Swapping nanobody side chains against a winged helix-turn-helix domain

An aspartate in a short loop marked this site, its negative charge set beside helices bearing aromatic, polar and charged side chains. The target was a winged helix-turn-helix domain-containing protein from Planctomycetota, possibly just one domain of it, and the binder was a 124-residue nanobody.

Target sequence: MATATLENELDTIGYTAGMIWHFLGDNGPTTMTQLVKAIDAPRDKVMQGVGWLAREGKICYEEGSRSKTIRLV

Starting nanobody: QVQLQESGGGLVQAGDSLRLSCAASGRAFSDYNMGWFRQAPGKEREFVAGINARDDSTHYADFVKGRFTISRDNVKNTVYLQMNSLKPEDTAVYYCAATRSGLKISTEEYISYWGQGTQVTVSS

Predicted starting complex, target first:
């Protein structure tokens, strides 16, 4: 039971990360607000997907004084 | 490539019901989130309702308040909007919309295909 639940959560994160990855490839640098607006997933899942991509080295942040964007490396 | 054709608009009185249809042609209808937007005179186009390609879950704008129901028929490649308890403020051109799975149907910027629109007029 616990193992199946964990696998389901990892699959969800991976799927959401994939949607974000494809979106960034199609649209270029994008803010978190824009990703949450565009990706058909709850906000917390979008944030988890971004974190996953960041940990895997597939994205970087571009920071300004009051905003930042996410783009593919 | 998807083509969308709306039908079912018309002139009705307040309190009446009306059912809009959107026939989709082209391949991979089941790969698209489908929805309805509307544009009243002098106003910007706004989201009304959407139905998700993967699980048929539905989403509604707040102003709908249970009066409208979206559904789809994958055999006929048709999306429906059942509109009950119509009000004069529902008067608008209603547009069928489609976007790829993975993108929210409610985000106008990412709509891939639009229908030509069908006029709904609700008199008081």
């Amino acid at each position: 039971m616990a193992t199946a639940t964990l696998e389901n959560e990892l699959d969800t994160i991976g799927y959401t990360a994939g949607m974000i990855w494809h979106f960034l490839g199609d649209n270029g640098p994008t803010t978190m607000t824009q990703l949450v607006k565009a990706i058909d997933a709850p906000r917390d899942k979008v944030m988890q997907g971004v974190g996953w991509l960041a940990r895997e080295g597939k994205i970087c942040y571009e920071e300004g004084s009051r905003s930042k964007t996410i783009r593919l490396v | 490539q998807v083509q969308l054709q709306e039908s079912g608009g018309g002139l009705v009185q307040a309190g009446d019901s009306l059912r809009l249809s959107c026939a989709a042609s082209g391949r991979a209808f089941s790969d698209y989130n489908m929805g309805w937007f509307r544009q009243a005179p002098g106003k910007e186009r706004e989201f009304v309702a959407g139905i998700n390609a993967r699980d048929d879950s539905t989403h509604y704008a707040d102003f709908v308040k249970g009066r409208f129901t979206i559904s789809r028929d994958n055999v006929k490649n048709t999306v429906y909007l059942q509109m009950n308890s119509l009000k004069p403020e529902d008067t608008a051109v209603y547009y069928c919309a489609a976007t790829r799975s993975g993108l929210k149907i409610s985000t106008e910027e990412y709509i891939s295909y639009w229908g030509q629109g069908t006029q709904v007029t609700v008199s008081s």

Every structure and binding verdict here came from a prediction of the interface, and none was measured. Numbering is sequential along each chain, without an antibody scheme. All swaps were in the nanobody, and each trial was compared with the parent sequence, meaning the best design up to then.

Trial 1. Asn52Arg/Arg100Lys/Tyr110Phe changed one CDR2 and two CDR3 residues, whose contacts were unknown because the starting nanobody could not be placed reliably. The result was likely a far better binder and became the parent sequence. Arg52 formed a salt bridge with target Asp40, Lys100 formed one with target Asp26, and Phe110 lay against the target's Phe23, Lys37 and Ala38. Complementary charges beside a nonpolar contact plausibly settled the pose, though no swap could be credited alone.

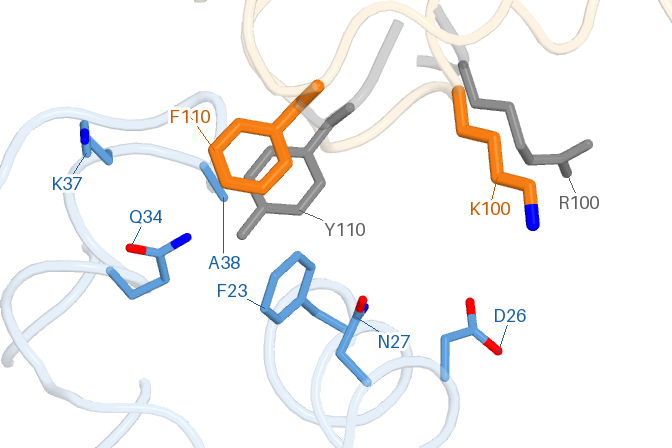
Tyr110Phe and Arg100Lys with target Phe23, Asp26, Lys37 and Ala38, showing old side chains in gray, new ones in orange and target residues in blue. Dashes in these pictures mark polar contacts in a single prediction; the discussion ignores those that don't recur across predictions.

Trial 2. Leu103Tyr/Glu109Arg replaced a CDR3 leucine resting on target Phe23 and Ala38, and a glutamate paired with target Lys37. The predicted complex was weaker. Tyr103 kept Phe23 and hydrogen-bonded to target Asp26 and Asn27, but Arg109 only grazed target Gln34, and the binder's Phe110 lost Lys37. Reversing the charge beside that lysine may have cost more than the new hydrogen bonds returned.

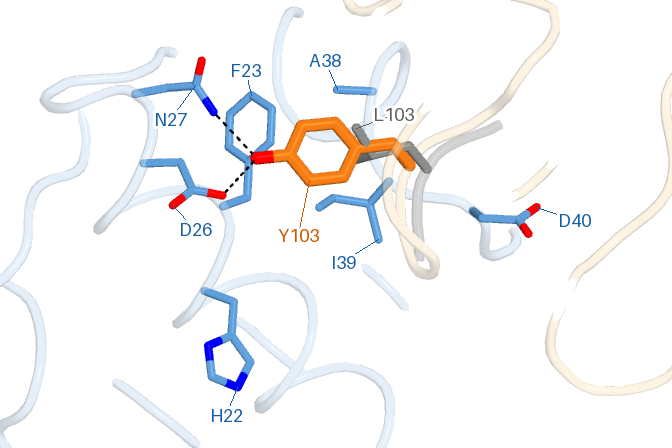
Leu103Tyr with target Phe23, Asp26, Asn27 and Ala38.

Trial 3. Arg52Lys/Leu103Phe altered the salt bridge partner of target Asp40 and the leucine on target Phe23 and Ala38. In the model, this left the nanobody much worse at binding, with no dependable pose. Lysine keeps the charge but lacks arginine's broad hydrogen-bonding group, and phenylalanine is bulkier than leucine, so either could have been responsible.

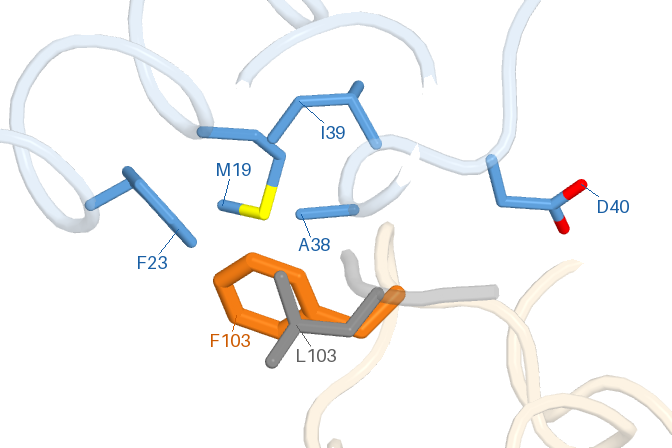
Leu103Phe with target Met19, Phe23 and Ala38.

Trial 4. Arg52Leu/Ser101Arg replaced the arginine on target Asp40 and a CDR3 serine that brushed target Tyr15. Predicted affinity was severely compromised. Leu52 hardly reached Asp40, Arg101 still only brushed Tyr15, and the binder's Thr107 lost its hydrogen bond to the target backbone at Lys37. The relocated positive charge apparently could not make up for the salt bridge.

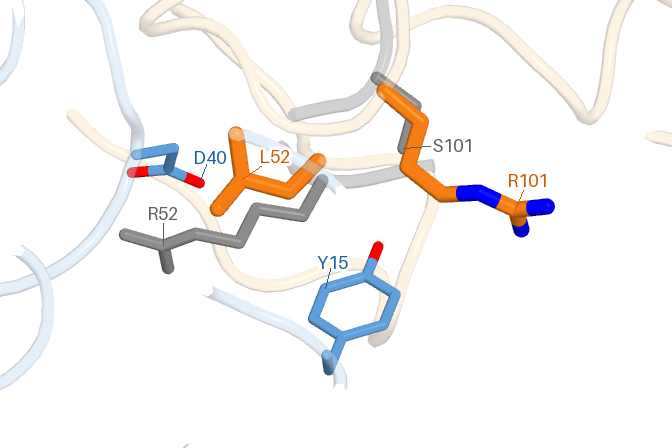
Arg52Leu and Ser101Arg with target Tyr15 and Asp40.

Trial 5. Arg52Lys/Phe110Glu changed the arginine paired with target Asp40 and the ring against target Phe23, Lys37 and Ala38. The pair was predicted to disfavor binding strongly, and the pose became uncertain. A carboxylate probably suited that largely nonpolar patch poorly, although Lys52 was also a suspect.

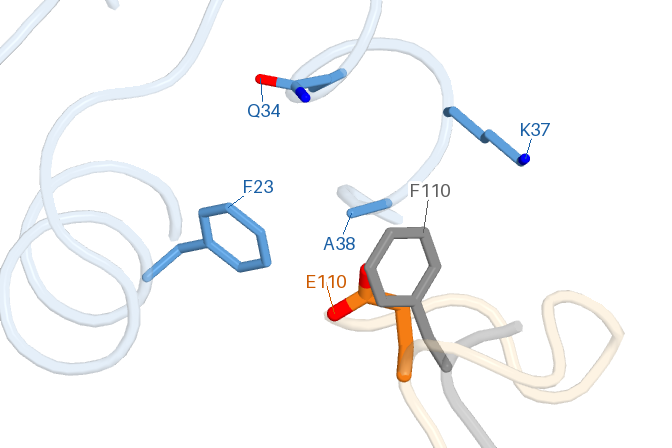
Phe110Glu with target Phe23, Lys37 and Ala38.

Trial 6. Arg52Ser/Asp56Gly/Lys104Arg changed the partner of target Asp40, a CDR2 aspartate with no steady contact, and a CDR3 lysine that bonded to the target backbone at Val36 and Ala38 and lay along Ile39 and Asp40. This was likely a far poorer binder. Arg104 kept those contacts and added backbone hydrogen bonds to target Ile39 and Ala41, Gly56 stayed clear, and Ser52 scarcely met Asp40. The missing salt bridge was the most visible explanation.

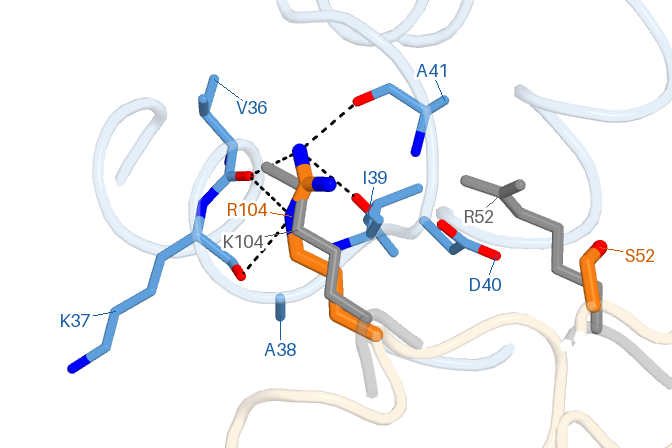
Lys104Arg and Arg52Ser with target Val36, Ile39, Asp40 and Ala41.

Trial 7. Arg52His/Leu103Met/Glu109Thr replaced the residues paired with target Asp40 and Lys37, plus the leucine on target Phe23 and Ala38. The computed complex was much weaker, with no trustworthy placement. Histidine is mostly neutral and threonine uncharged, so both salt bridges were probably forfeited.

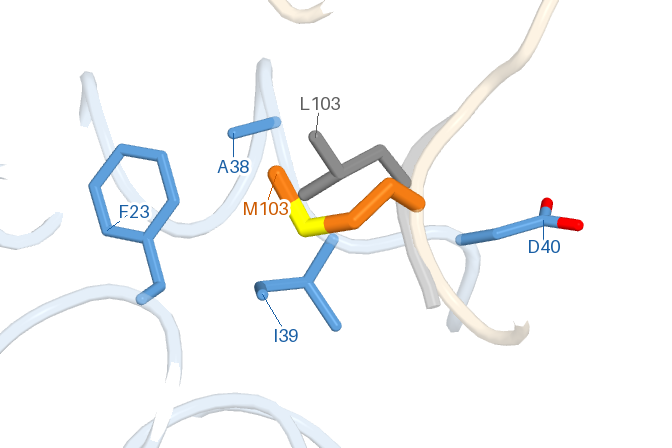
Leu103Met with target Phe23 and Ala38.

Trial 8. Arg52Tyr/Glu109Ile replaced the same partners of target Asp40 and Lys37, leaving Leu103 alone. The model made the nanobody far worse at binding and could not position it with confidence. Neither new side chain could supply a complementary charge, which was a plausible cause.

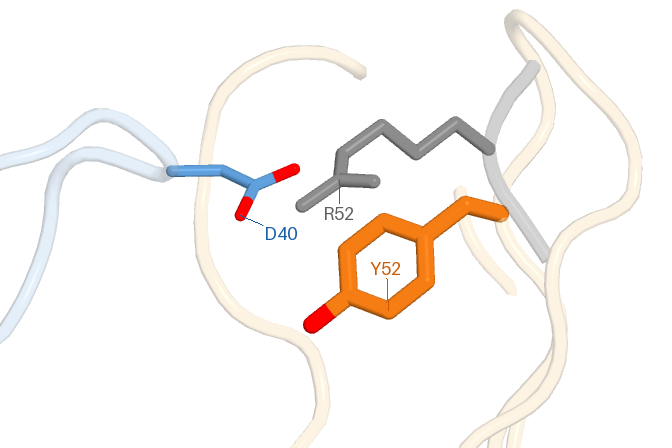
Arg52Tyr with target Asp40.

Trial 9. Gly102Tyr/Leu103Val changed a CDR3 glycine whose backbone bonded to that of target Asp40, and the leucine on target Phe23 and Ala38. Predicted affinity improved, and this became the parent sequence. Tyr102 kept the backbone bond, nestled against the target's Met19, His22 and Phe23, and hydrogen-bonded to its Asp26. Val103 retained only Phe23. The ring seemed to cover unused helix surface, perhaps helped by a smaller neighbor.

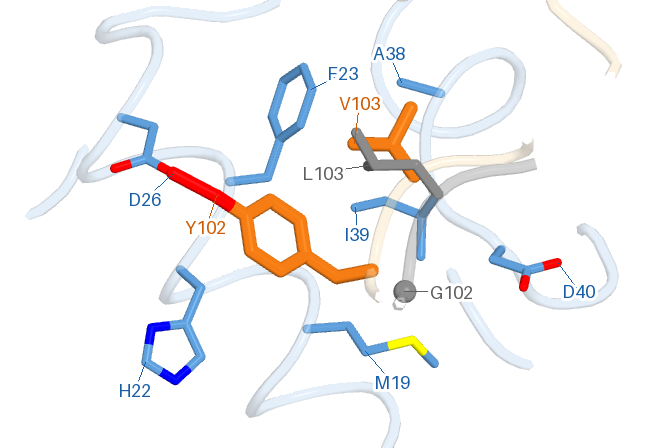
Gly102Tyr and Leu103Val with target Met19, His22, Phe23, Asp26 and Asp40.

Trial 10. Arg52Asn/Tyr102Gly restored two starting residues, replacing the arginine on target Asp40 and the tyrosine on target Met19, His22, Phe23 and Asp26. This was predicted to disfavor binding. Asn52 still hydrogen-bonded to Asp40, while Gly102 kept only its backbone bond. Losing both the charge pair and the ring's packing probably explained the decline.

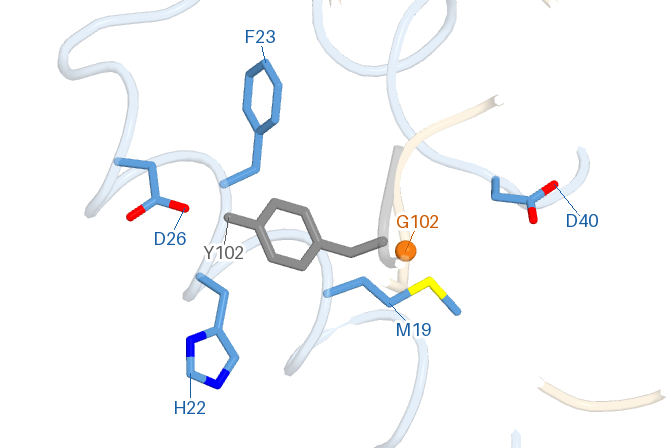
Tyr102Gly with target Met19, His22, Phe23 and Asp26.

Trial 11. Asn33Val/Tyr102Phe changed a CDR1 residue that skimmed target Asp40 and removed the hydroxyl bonded to target Asp26. The variant was likely a far poorer binder. Phe102 kept the ring's packing without that bond, Val33 made no lasting contact, and the binder's Arg54 left target Tyr15. The hydroxyl alone was an unconvincing explanation, since the previous trial had removed the whole ring with a smaller decline.

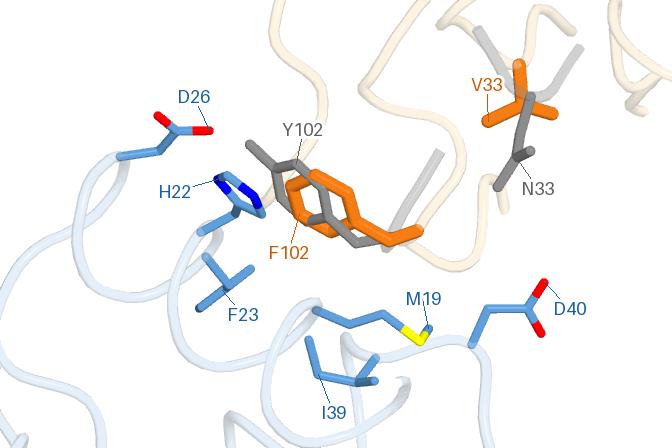
Tyr102Phe and Asn33Val with target Phe23, Asp26 and Asp40.

Trial 12. Arg52Tyr/Lys100Glu/Val103Ala replaced the partner of target Asp40, a lysine now only marginally touching target Asp26, and the valine on target Phe23. The modelled complex was far weaker and had no settled pose. Removing two positive charges and adding a negative one near these aspartates probably contributed.

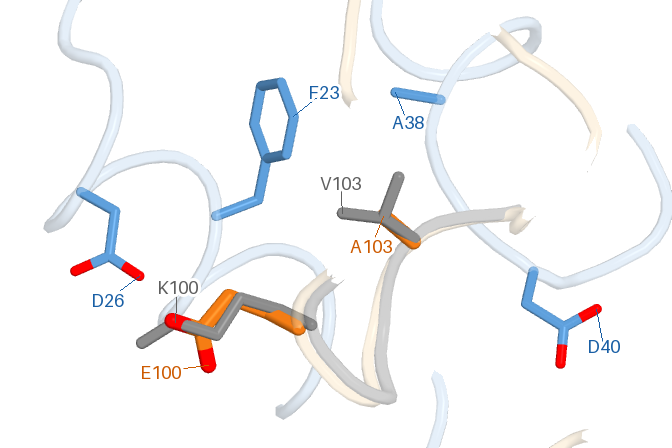
Val103Ala and Lys100Glu with target Phe23 and Asp26.

Trial 13. Asn33Tyr/Tyr102Gln/Phe110Arg changed the asparagine near target Asp40 and both rings flanking target Phe23. In the model, the nanobody became much worse at binding and could not be placed securely. Flexible polar chains were presumably poor substitutes for the rings, and Tyr33 may have added unwelcome bulk.

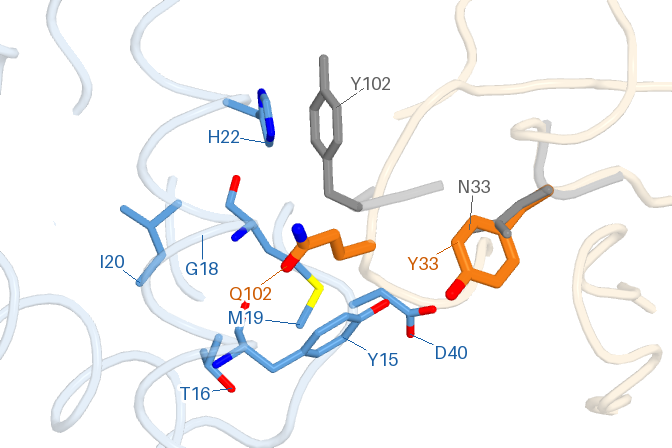
Tyr102Gln and Asn33Tyr, overlaid on the parent's pose, with target Tyr15, Met19, His22 and Asp40.

Trial 14. Arg54Gln/Tyr102Arg replaced a CDR2 arginine resting on target Tyr15 and the tyrosine on target Met19, His22, Phe23 and Asp26. Computed affinity was badly compromised. Arg102 reached the same residues and even formed a salt bridge with Asp26, while Gln54 had little contact with Tyr15. The contacts did not readily account for so large a drop.

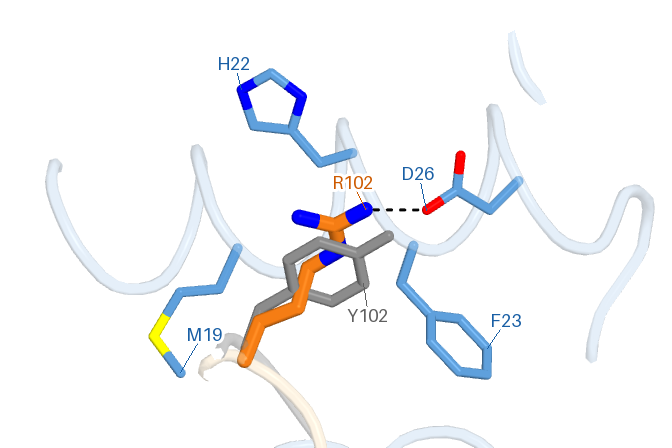
Tyr102Arg with target Met19, His22, Phe23 and Asp26.

Trial 15. Arg52Gly/Lys104Val/Thr107Lys changed the partner of target Asp40, the lysine bonded to the target backbone at Val36, and a CDR3 threonine that lay on target Lys37 and bonded to its backbone. The combination was predicted to disfavor binding heavily. Gly52 lost contact, Val104 lost the Val36 bond, Lys107 hardly met Lys37, and the binder's Phe110 left target Phe23. Repulsion between the lysines may have compounded these losses.

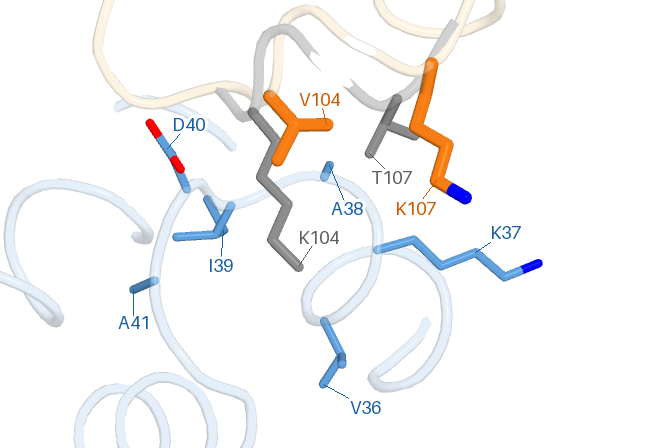
Lys104Val and Thr107Lys with target Val36, Lys37, Ala38 and Asp40.

Trial 16. Ser101Thr/Phe110Tyr changed a serine now grazing target Asp40 and the ring on target Phe23, Lys37 and Ala38. The variant was likely on par with the parent sequence, which was retained. Thr101 remained peripheral, and Tyr110 traded Lys37 for target Asn27. Elsewhere in the binder, Thr107 gained target Ala38 and Arg54 lost target Tyr15. Either ring seemed acceptable at 110, hinting that the first trial owed more to its other swaps.

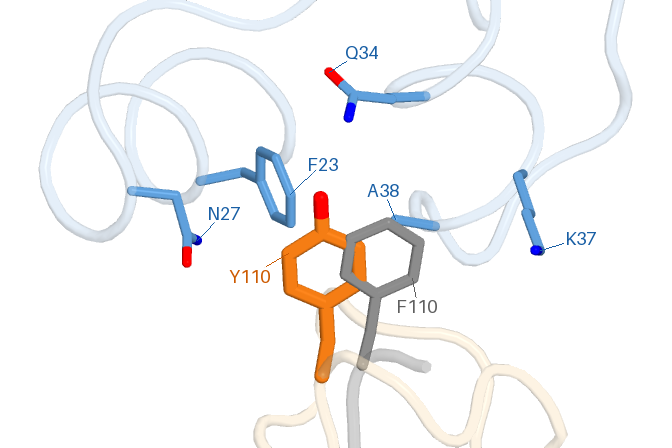
Phe110Tyr with target Phe23, Asn27, Lys37 and Ala38.

Trial 17. Tyr102Phe/Lys104His/Phe110Trp altered the residues bonded to target Asp26 and Val36, and the ring on target Phe23, Lys37 and Ala38. The predicted complex was much weaker. Phe102 lost the Asp26 bond, His104 lost Val36 and target Ile39, and Trp110 exchanged Lys37 for target Asn27. Lysine's long, charged side chain may have suited the exposed carbonyls at the helix end better than histidine did.

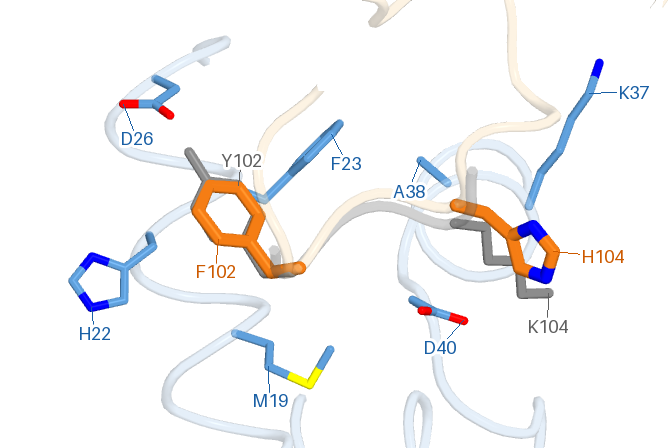
Tyr102Phe and Lys104His with target Phe23, Asp26, Ala38 and Asp40.

Trial 18. Arg52Asn/Arg54Tyr replaced the CDR2 arginines on target Asp40 and Tyr15. The model left the nanobody worse at binding. Asn52 again hydrogen-bonded to Asp40, but Tyr54 found no stable partner. That surviving bond might explain why both Asn52 variants fell less than those with other replacements for Arg52.

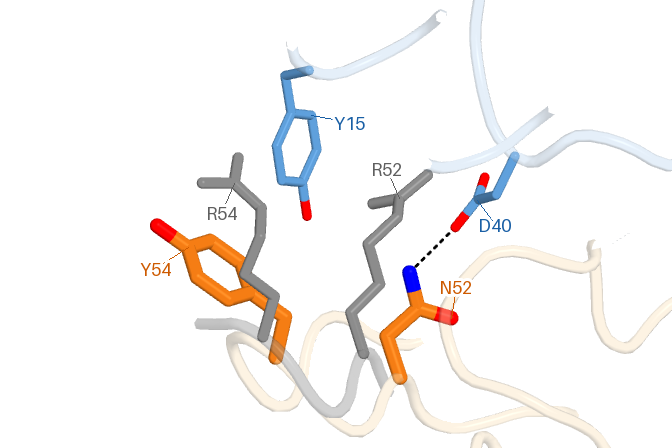
Arg52Asn and Arg54Tyr with target Tyr15 and Asp40.

Trial 19. Val103Thr/Thr107Glu changed the valine on target Phe23 and the threonine bonded to the backbone of target Lys37. Predicted affinity improved, and both swaps were kept. Thr103 touched target Ala38 as well as Phe23, while Glu107 lay against Lys37 without the backbone bond. A negative charge near that lysine may have helped, although Glu107 showed no salt bridge and neither swap was tried alone.

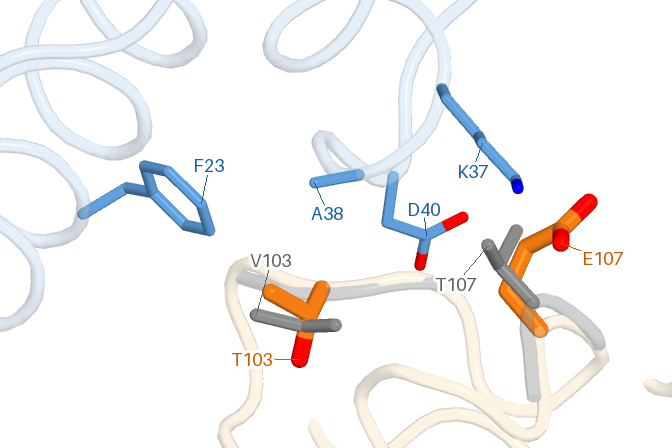
Val103Thr and Thr107Glu with target Phe23, Lys37 and Ala38.

The best design was that of trial 19, carrying Asn52Arg/Arg100Lys/Gly102Tyr/Leu103Thr/Thr107Glu/Tyr110Phe relative to the start. It was predicted to bind far better than the starting nanobody, with moderate confidence in the modelled interface.

Final nanobody: QVQLQESGGGLVQAGDSLRLSCAASGRAFSDYNMGWFRQAPGKEREFVAGIRARDDSTHYADFVKGRFTISRDNVKNTVYLQMNSLKPEDTAVYYCAATKSYTKISEEEFISYWGQGTQVTVSS

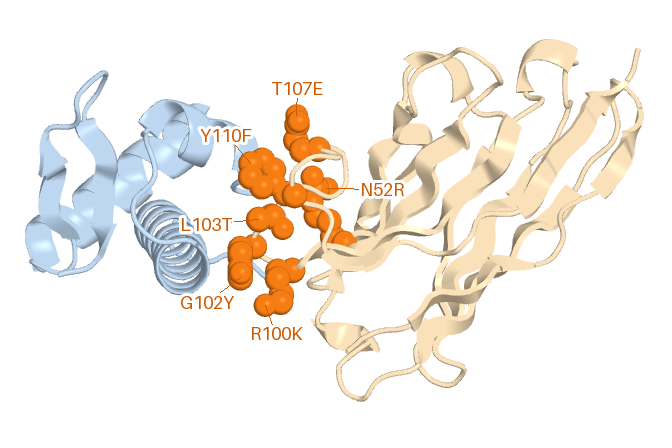
The whole final complex, with the target in pale blue, the binder in pale orange and side chains differing from the start as orange spheres.

The predictions favored a binder that matched the target's charges and covered its Phe23 patch, although every trial combined swaps, so individual preferences remain inferences. On the charged side, that meant Arg52 against target Asp40, Lys100 near target Asp26, and Glu107 and Glu109 beside target Lys37, with Glu109 making the salt bridge and also bonding to target Gln34. The long, positive Lys104 engaged the target backbone where the helix ended, and Arg54 rested on target Tyr15.

For packing, the predictions favored Tyr102 across the target's Met19, His22 and Phe23 with a hydrogen bond to Asp26, a compact threonine or valine at binder position 103, and phenylalanine or tyrosine at 110. They argued against replacing Arg52, even with lysine, against trading either ring for a charged or flexible polar chain, and against putting positive charge beside target Lys37.